# Mutating a minibinder against a bacterial CheW-like domain

The target was a bacterial CheW-like domain-containing protein.

Target sequence: MTRQIATFLLGDTLLGIDILLVKEVYRHKAMSPIPDGPAHLLGLMNLRGRVVTVIDLNISMNRPPRVRRDNCRLLILKTQEEIRKYSDKEFLEDVRLGEDIVGFLIDEMDDVLPLVNEEILPPPPHLVDIDSDLIEGVIKQGNRLIILLDVTAVLDLVMNASSED

Starting binder: ESLEDEADYMIDLLIKIIDRYFPGASSDFVDDFIDLVEDVVNGDDEDDIEADKKDLRFFLAQLELRIEDGDGDDDDREVIAFLERVLAQ

In silico complex, binder last:
Amino acid sequence: MTRQIATFLLGDTLLGIDILLVKEVYRHKAMSPIPDGPAHLLGLMNLRGRVVTVIDLNISMNRPPRVRRDNCRLLILKTQEEIRKYSDKEFLEDVRLGEDIVGFLIDEMDDVLPLVNEEILPPPPHLVDIDSDLIEGVIKQGNRLIILLDVTAVLDLVMNASSED
Amino acid sequence: ESLEDEADYMIDLLIKIIDRYFPGASSDFVDDFIDLVEDVVNGDDEDDIEADKKDLRFFLAQLELRIEDGDGDDDDREVIAFLERVLAQ
């Protein structure tokens, strides 16, 4: 079975996430800001009576702040309970999403690509602007390099950093 | 018949397919999707249309995967064919 990877932009950097980890993508950005919250925590959103924690991936990954993006989207992740039904998918075995609803603010959607595991390469040394601990691997497609995000590692970083303080 | 006329005809089917494969989706999500389809069909600016097509392509990929998990029907196939025509314009 071929994986499907949704690709998206943070600035000029092309990232990917397994499409099965995505619940919904919204064009509208109706959020309640959190005064005095951590910088990577943009706010909270009410989604059908549940609270969604909205994370700025640029800040979470120590990237420069977002420069004006008209095409920003809110990418809502599934929870751990929602991916339990994919327990037969080997490539999702080690993914941990937690039970809180998290959304990533991204700069623009890009594409959806089929992927087989043999195409995933280790991240090159000194990959620009992204900590290799947050990367599952990289994918070459033509002249483009796609950084396959380790969603578990990103969530551990942003959720544990808040709890440690 | 034009894609604009077909989109109007398809609205009820588009809402039903979201209810079936995106259960519990908010009215904002439904409104965003309907607006997205209309923006691609009726848009004037090529750059805006191409950006909207990227969003629509993602939605179609999600839909196709969710249909495969649940066995689609003829209405589902009609919606898929419509969205593919919208993307191909």

Every complex described here was modeled, and every binding outcome is a prediction from those models rather than a measurement.

## Helix 3 and its neighbors

The first design changed binder alanine 51 to lysine. In helix 3, the alanine had only grazed target Asn71 and Glu108. Predicted affinity was higher, and this design became the parent. Lys51 lay against Glu108, plausibly gaining from its longer reach and complementary charge, although no salt bridge appeared.

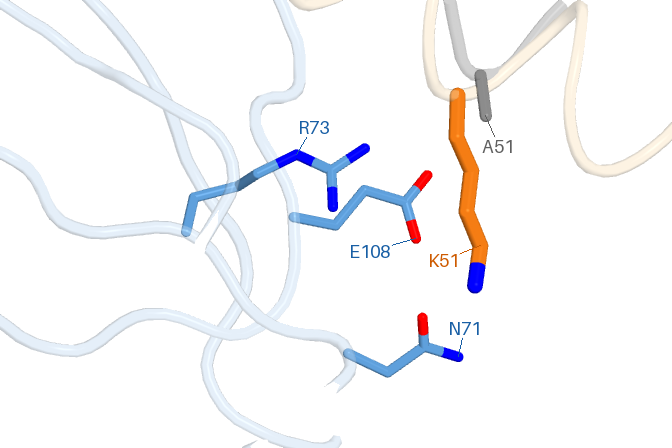
Alanine 51 to lysine near target Asn71, Arg73 and Glu108, with the old side chain gray, the new one orange and target residues blue. These views use one predicted model apiece and draw its polar contacts as dashes; only those that persist from model to model count as bonds in the text.

Design 2 changed lysine 54 to phenylalanine. The lysine had formed a salt bridge with target Glu108 and rested against Met109. Predicted binding was far weaker. The binder could not be placed reliably, so its new contacts were unknown, but an uncharged ring probably suited this acidic patch poorly.

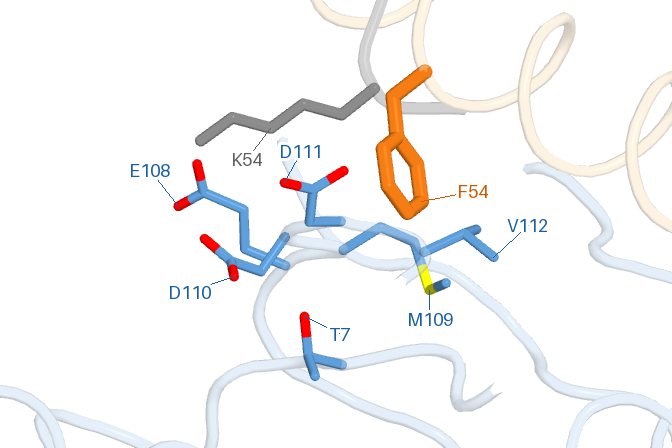
Lysine 54 to phenylalanine beside target Glu108, Met109 and Asp110.

Design 3 combined aspartate 28 to serine, in helix 2, with leucine 65 to isoleucine. Asp28 had paired with target Arg48, while Leu65 had touched target Gln4 and Ile19. The prediction was essentially unchanged, and the parent stayed. Ser28 hydrogen-bonded to target Lys29 and Ile65 still met Ile19, suggesting some tolerance at both positions.

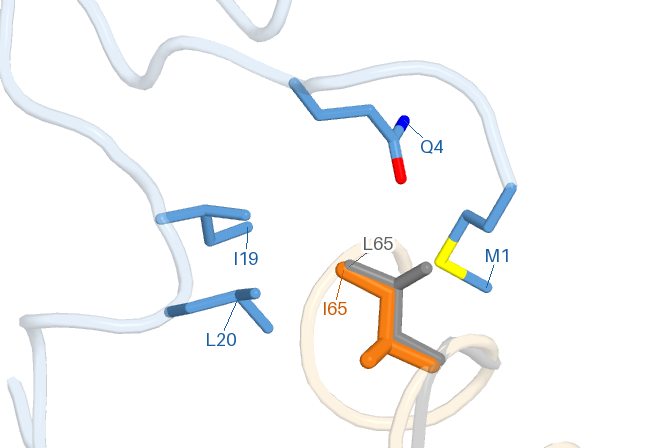
Leucine 65 to isoleucine near target Gln4 and Ile19.

In design 4, the mutation was phenylalanine 58 to tyrosine. The ring had occupied a hydrophobic patch formed by target Ala6, Ile19, Val22, Val25 and Met109. This design came out far behind in the prediction. Tyr58 kept those neighbors and added Val112, but binder Arg66 lost its hydrogen bond to the target's Val22 backbone. Placing a hydroxyl among nonpolar side chains was the likely cost.

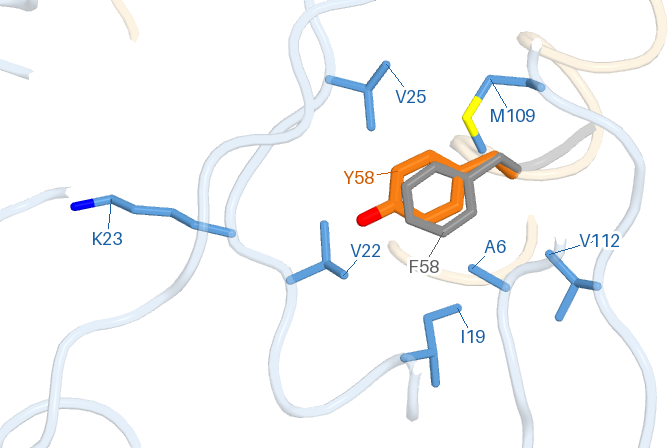
Phenylalanine 58 to tyrosine among target Ala6, Ile19, Val22, Val25, Met109 and Val112.

Design 5 changed aspartate 69 to arginine, in the loop after helix 3, where the aspartate had made no lasting target contact. The predicted effect was strongly negative. Arg69 reached target Tyr86 but also approached Lys89, and the Arg66 bond to Val22 disappeared. Repulsion between the positive charges may have outweighed the added contact.

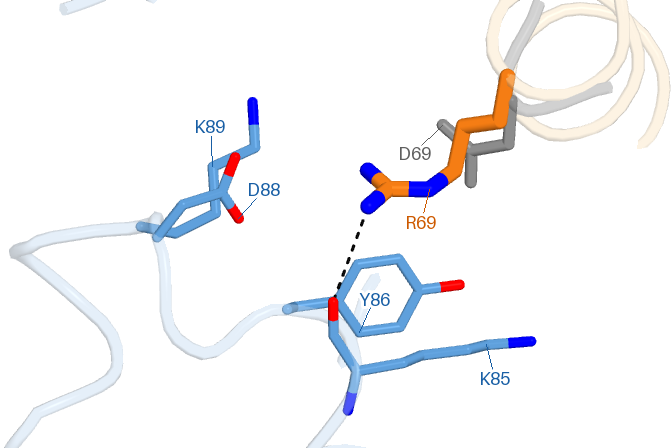
Aspartate 69 to arginine near target Lys85, Tyr86 and Lys89.

Design 6 carried two helix 3 mutations, aspartate 48 to glutamate and alanine 61 to threonine. Binder Asp48 had lacked a consistent partner, and Ala61 had touched target Val112. The pair came out ahead in the prediction and joined Lys51 in the new parent. Glu48 brushed target Asn71, and Thr61 stayed against Val112, perhaps filling the space better. Elsewhere, binder Ser26, Asp28 and Phe29 gained contacts with target Glu24, Tyr26 and Val25, respectively. Neither mutation could be credited alone.

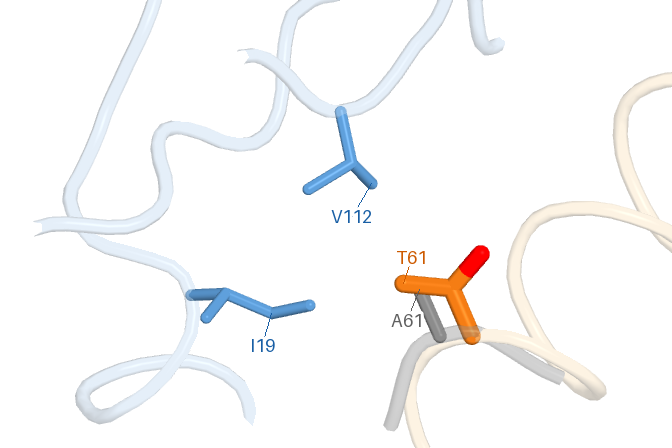
Alanine 61 to threonine near target Ile19 and Val112.

## Along the target strand from Lys23 to Arg27

Design 7 paired phenylalanine 29 to glutamine, in helix 2, with glutamine 62 to isoleucine, in helix 3. Phe29 had covered target Glu24, Val25 and Tyr26. Gln62 had touched Ile19 and hydrogen-bonded to the Val22 backbone. Predicted affinity was much lower. Gln29 hydrogen-bonded to Tyr26 but covered less of the strand, while Ile62 kept only the Ile19 contact. Either loss could have been responsible.

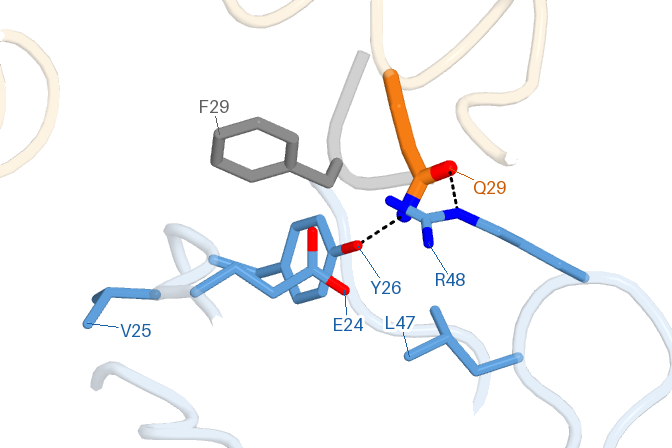
Phenylalanine 29 to glutamine beside target Glu24, Val25 and Tyr26.

Design 8 changed alanine 7 to leucine and aspartate 32 to asparagine. Ala7, in helix 1, had no stable target contact. Asp32, in helix 2, had lain against target Tyr26 and held Arg27 through both a salt bridge and a backbone hydrogen bond. The design fell far behind the parent in the prediction. Leu7 found no partner, and Asn32 retained only Tyr26. Releasing Arg27 seemed the likelier cause, though Leu7 might have affected the fold.

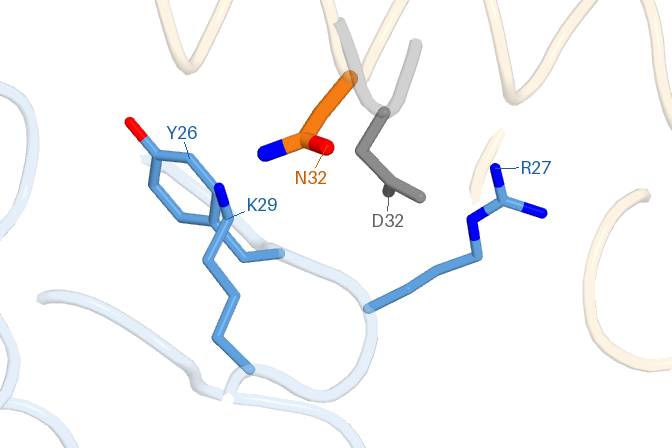
Aspartate 32 to asparagine near target Tyr26 and Arg27.

In design 9, aspartate 32 to asparagine came with aspartate 39 to glutamate. Both helix 2 aspartates had formed salt bridges with target Arg27, and Asp39 had also paired with Lys29. Predicted binding was much weaker. Asn32 touched Tyr26 and bonded to the Val25 backbone, while Glu39 kept Arg27 but lost Lys29. Poorer charge pairing with this basic patch was a plausible explanation.

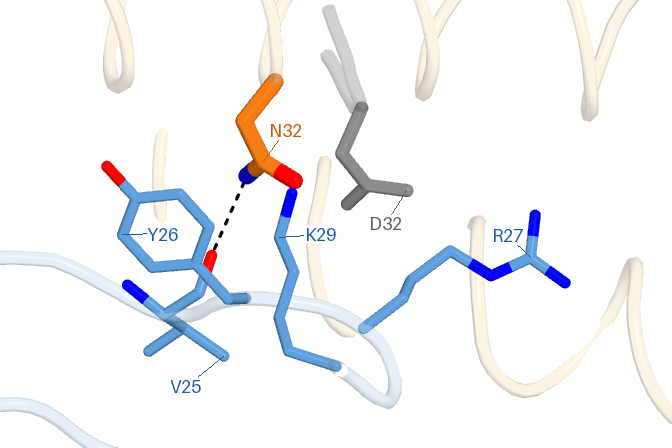
Aspartate 32 to asparagine beside target Val25, Tyr26, Arg27 and Lys29.

Design 10 combined aspartate 28 to serine with glutamine 62 to isoleucine. Asp28 had contacted target Tyr26 and paired with Arg48, and Gln62 had engaged Ile19 and the Val22 backbone. The predicted effect was large and negative. Ser28 only skimmed Tyr26, and Ile62 shifted toward Glu24 and Val25. Because Ser28 had been tolerated in design 3, albeit in another background, suspicion fell on isoleucine's inability to form a side-chain hydrogen bond.

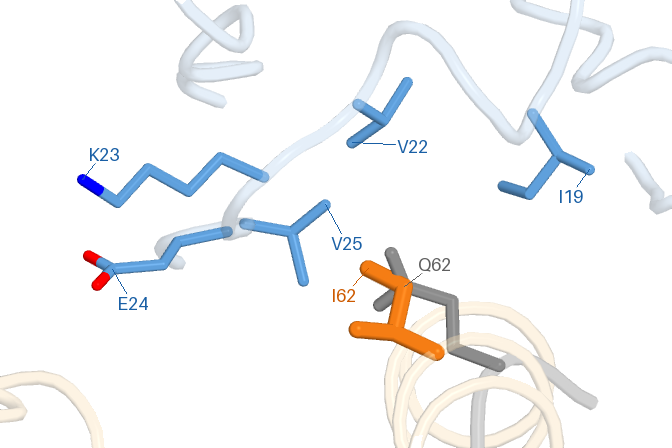
Glutamine 62 to isoleucine near target Ile19, Val22, Glu24 and Val25.

## The hydrophobic patch around Ile19

Design 11 changed phenylalanine 58 to isoleucine. In this parent, the ring had spanned target Ala6, Ile19, Val22, Val25, Met109 and Val112. Predicted affinity was lower. Ile58 touched Met109, Asp111 and Val112, leaving the rest of the patch. Taken with the tyrosine result, this suggested that the site needed both a ring's reach and a wholly nonpolar side chain.

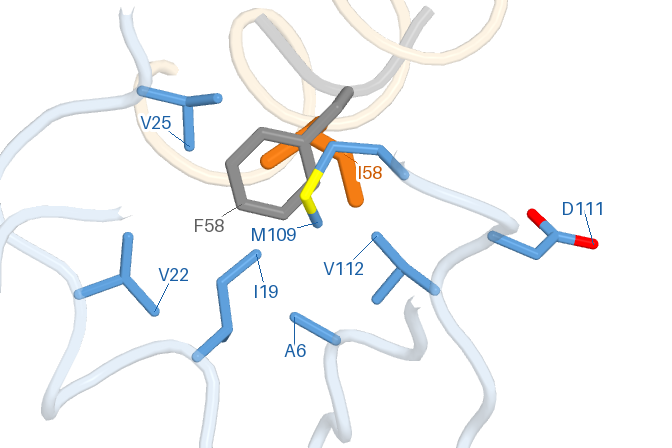
Phenylalanine 58 to isoleucine among target Ile19, Val25, Met109, Asp111 and Val112.

## The surface around Tyr26, Arg27 and Arg48

Design 12 joined phenylalanine 29 to glycine with aspartate 52 to asparagine. Phe29 had lain across target Glu24 to Tyr26, and Asp52, in helix 3, had formed salt bridges with Arg27 and Arg73. The design came out far behind in the prediction. Gly29 scarcely reached Glu24, Asn52 offered both arginines hydrogen bonds without a charge, and binder Asp32 let go of Arg27. Lost packing, lost charge and glycine's tendency to loosen helices could all have contributed.

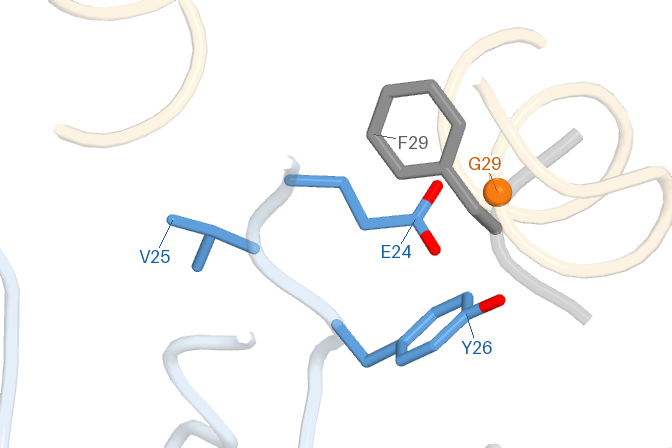
Phenylalanine 29 to glycine beside target Glu24, Val25 and Tyr26.

Design 13 brought together aspartate 32 to asparagine and glutamine 62 to isoleucine. The original side chains had bonded to the target backbone at Arg27 and Val22, respectively, with Asp32 also making a salt bridge. Predicted binding was far weaker. Asn32 touched only Tyr26 and Ile62 only Ile19. Losing these polar anchors probably mattered, though neither mutation had been tried alone.

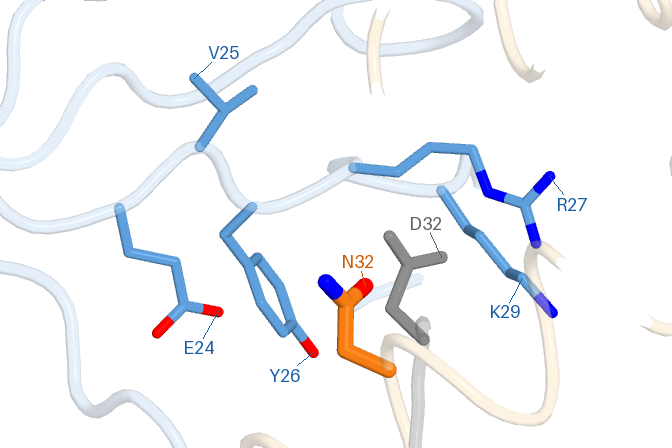
Aspartate 32 to asparagine near target Tyr26 and Arg27.

Design 14 made the single mutation phenylalanine 29 to glutamine, replacing the ring that had covered target Glu24, Val25 and Tyr26. Predicted affinity was much lower. Gln29 hydrogen-bonded to Glu24 and Tyr26 but left Val25, and binder Asp28 and Asp32 lost contact with Tyr26. This mutation was thus costly by itself, apparently because polar bonds could not replace the ring's broad packing.

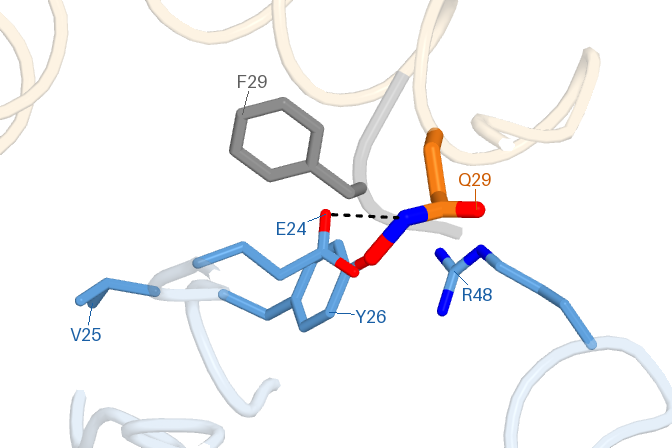
Phenylalanine 29 to glutamine near target Glu24, Val25, Tyr26 and Arg48.

Design 15 changed serine 27 to lysine in helix 2, where the serine had made only glancing contact with target Arg48. The predicted effect was neutral, and the parent was kept. Lys27 was equally peripheral, which probably explained why its positive charge was tolerated.

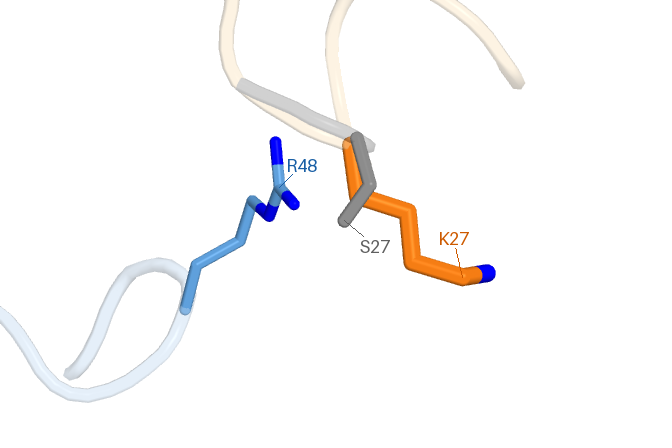
Serine 27 to lysine near target Arg48.

## What the predictions favor

The best was design 6, carrying aspartate 48 to glutamate, alanine 51 to lysine and alanine 61 to threonine. Its interface was modeled with confidence, and its predicted binding was stronger than that of the starting binder.

Final binder: ESLEDEADYMIDLLIKIIDRYFPGASSDFVDDFIDLVEDVVNGDDEDEIEKDKKDLRFFLTQLELRIEDGDGDDDDREVIAFLERVLAQ

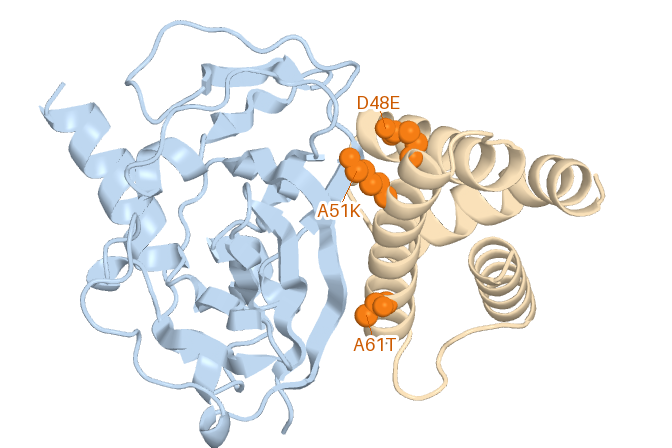
The whole final complex, with the target pale blue, the binder pale orange and side chains that differ from the start as orange spheres.

The predictions favored phenylalanine at binder position 58, filling the target's hydrophobic patch around Ile19, Val25 and Met109, and at position 29, covering Glu24 to Tyr26. They also favored lysines at 51 and 54, facing target Glu108.

Evidence from combined mutations supported keeping aspartates at binder positions 32, 39 and 52 against target Arg27, Lys29 and Arg73, and glutamine at 62 for the Val22 backbone. Glu48 and Thr61 were favored as a pair, while positions 27, 28 and 65 appeared more forgiving.

The changes to avoid, according to the models, were shrinking either phenylalanine or making it polar, neutralizing the acids facing Arg27, replacing Lys54 with an aromatic ring, removing the amide at 62, and putting a positive charge at 69 near target Lys89.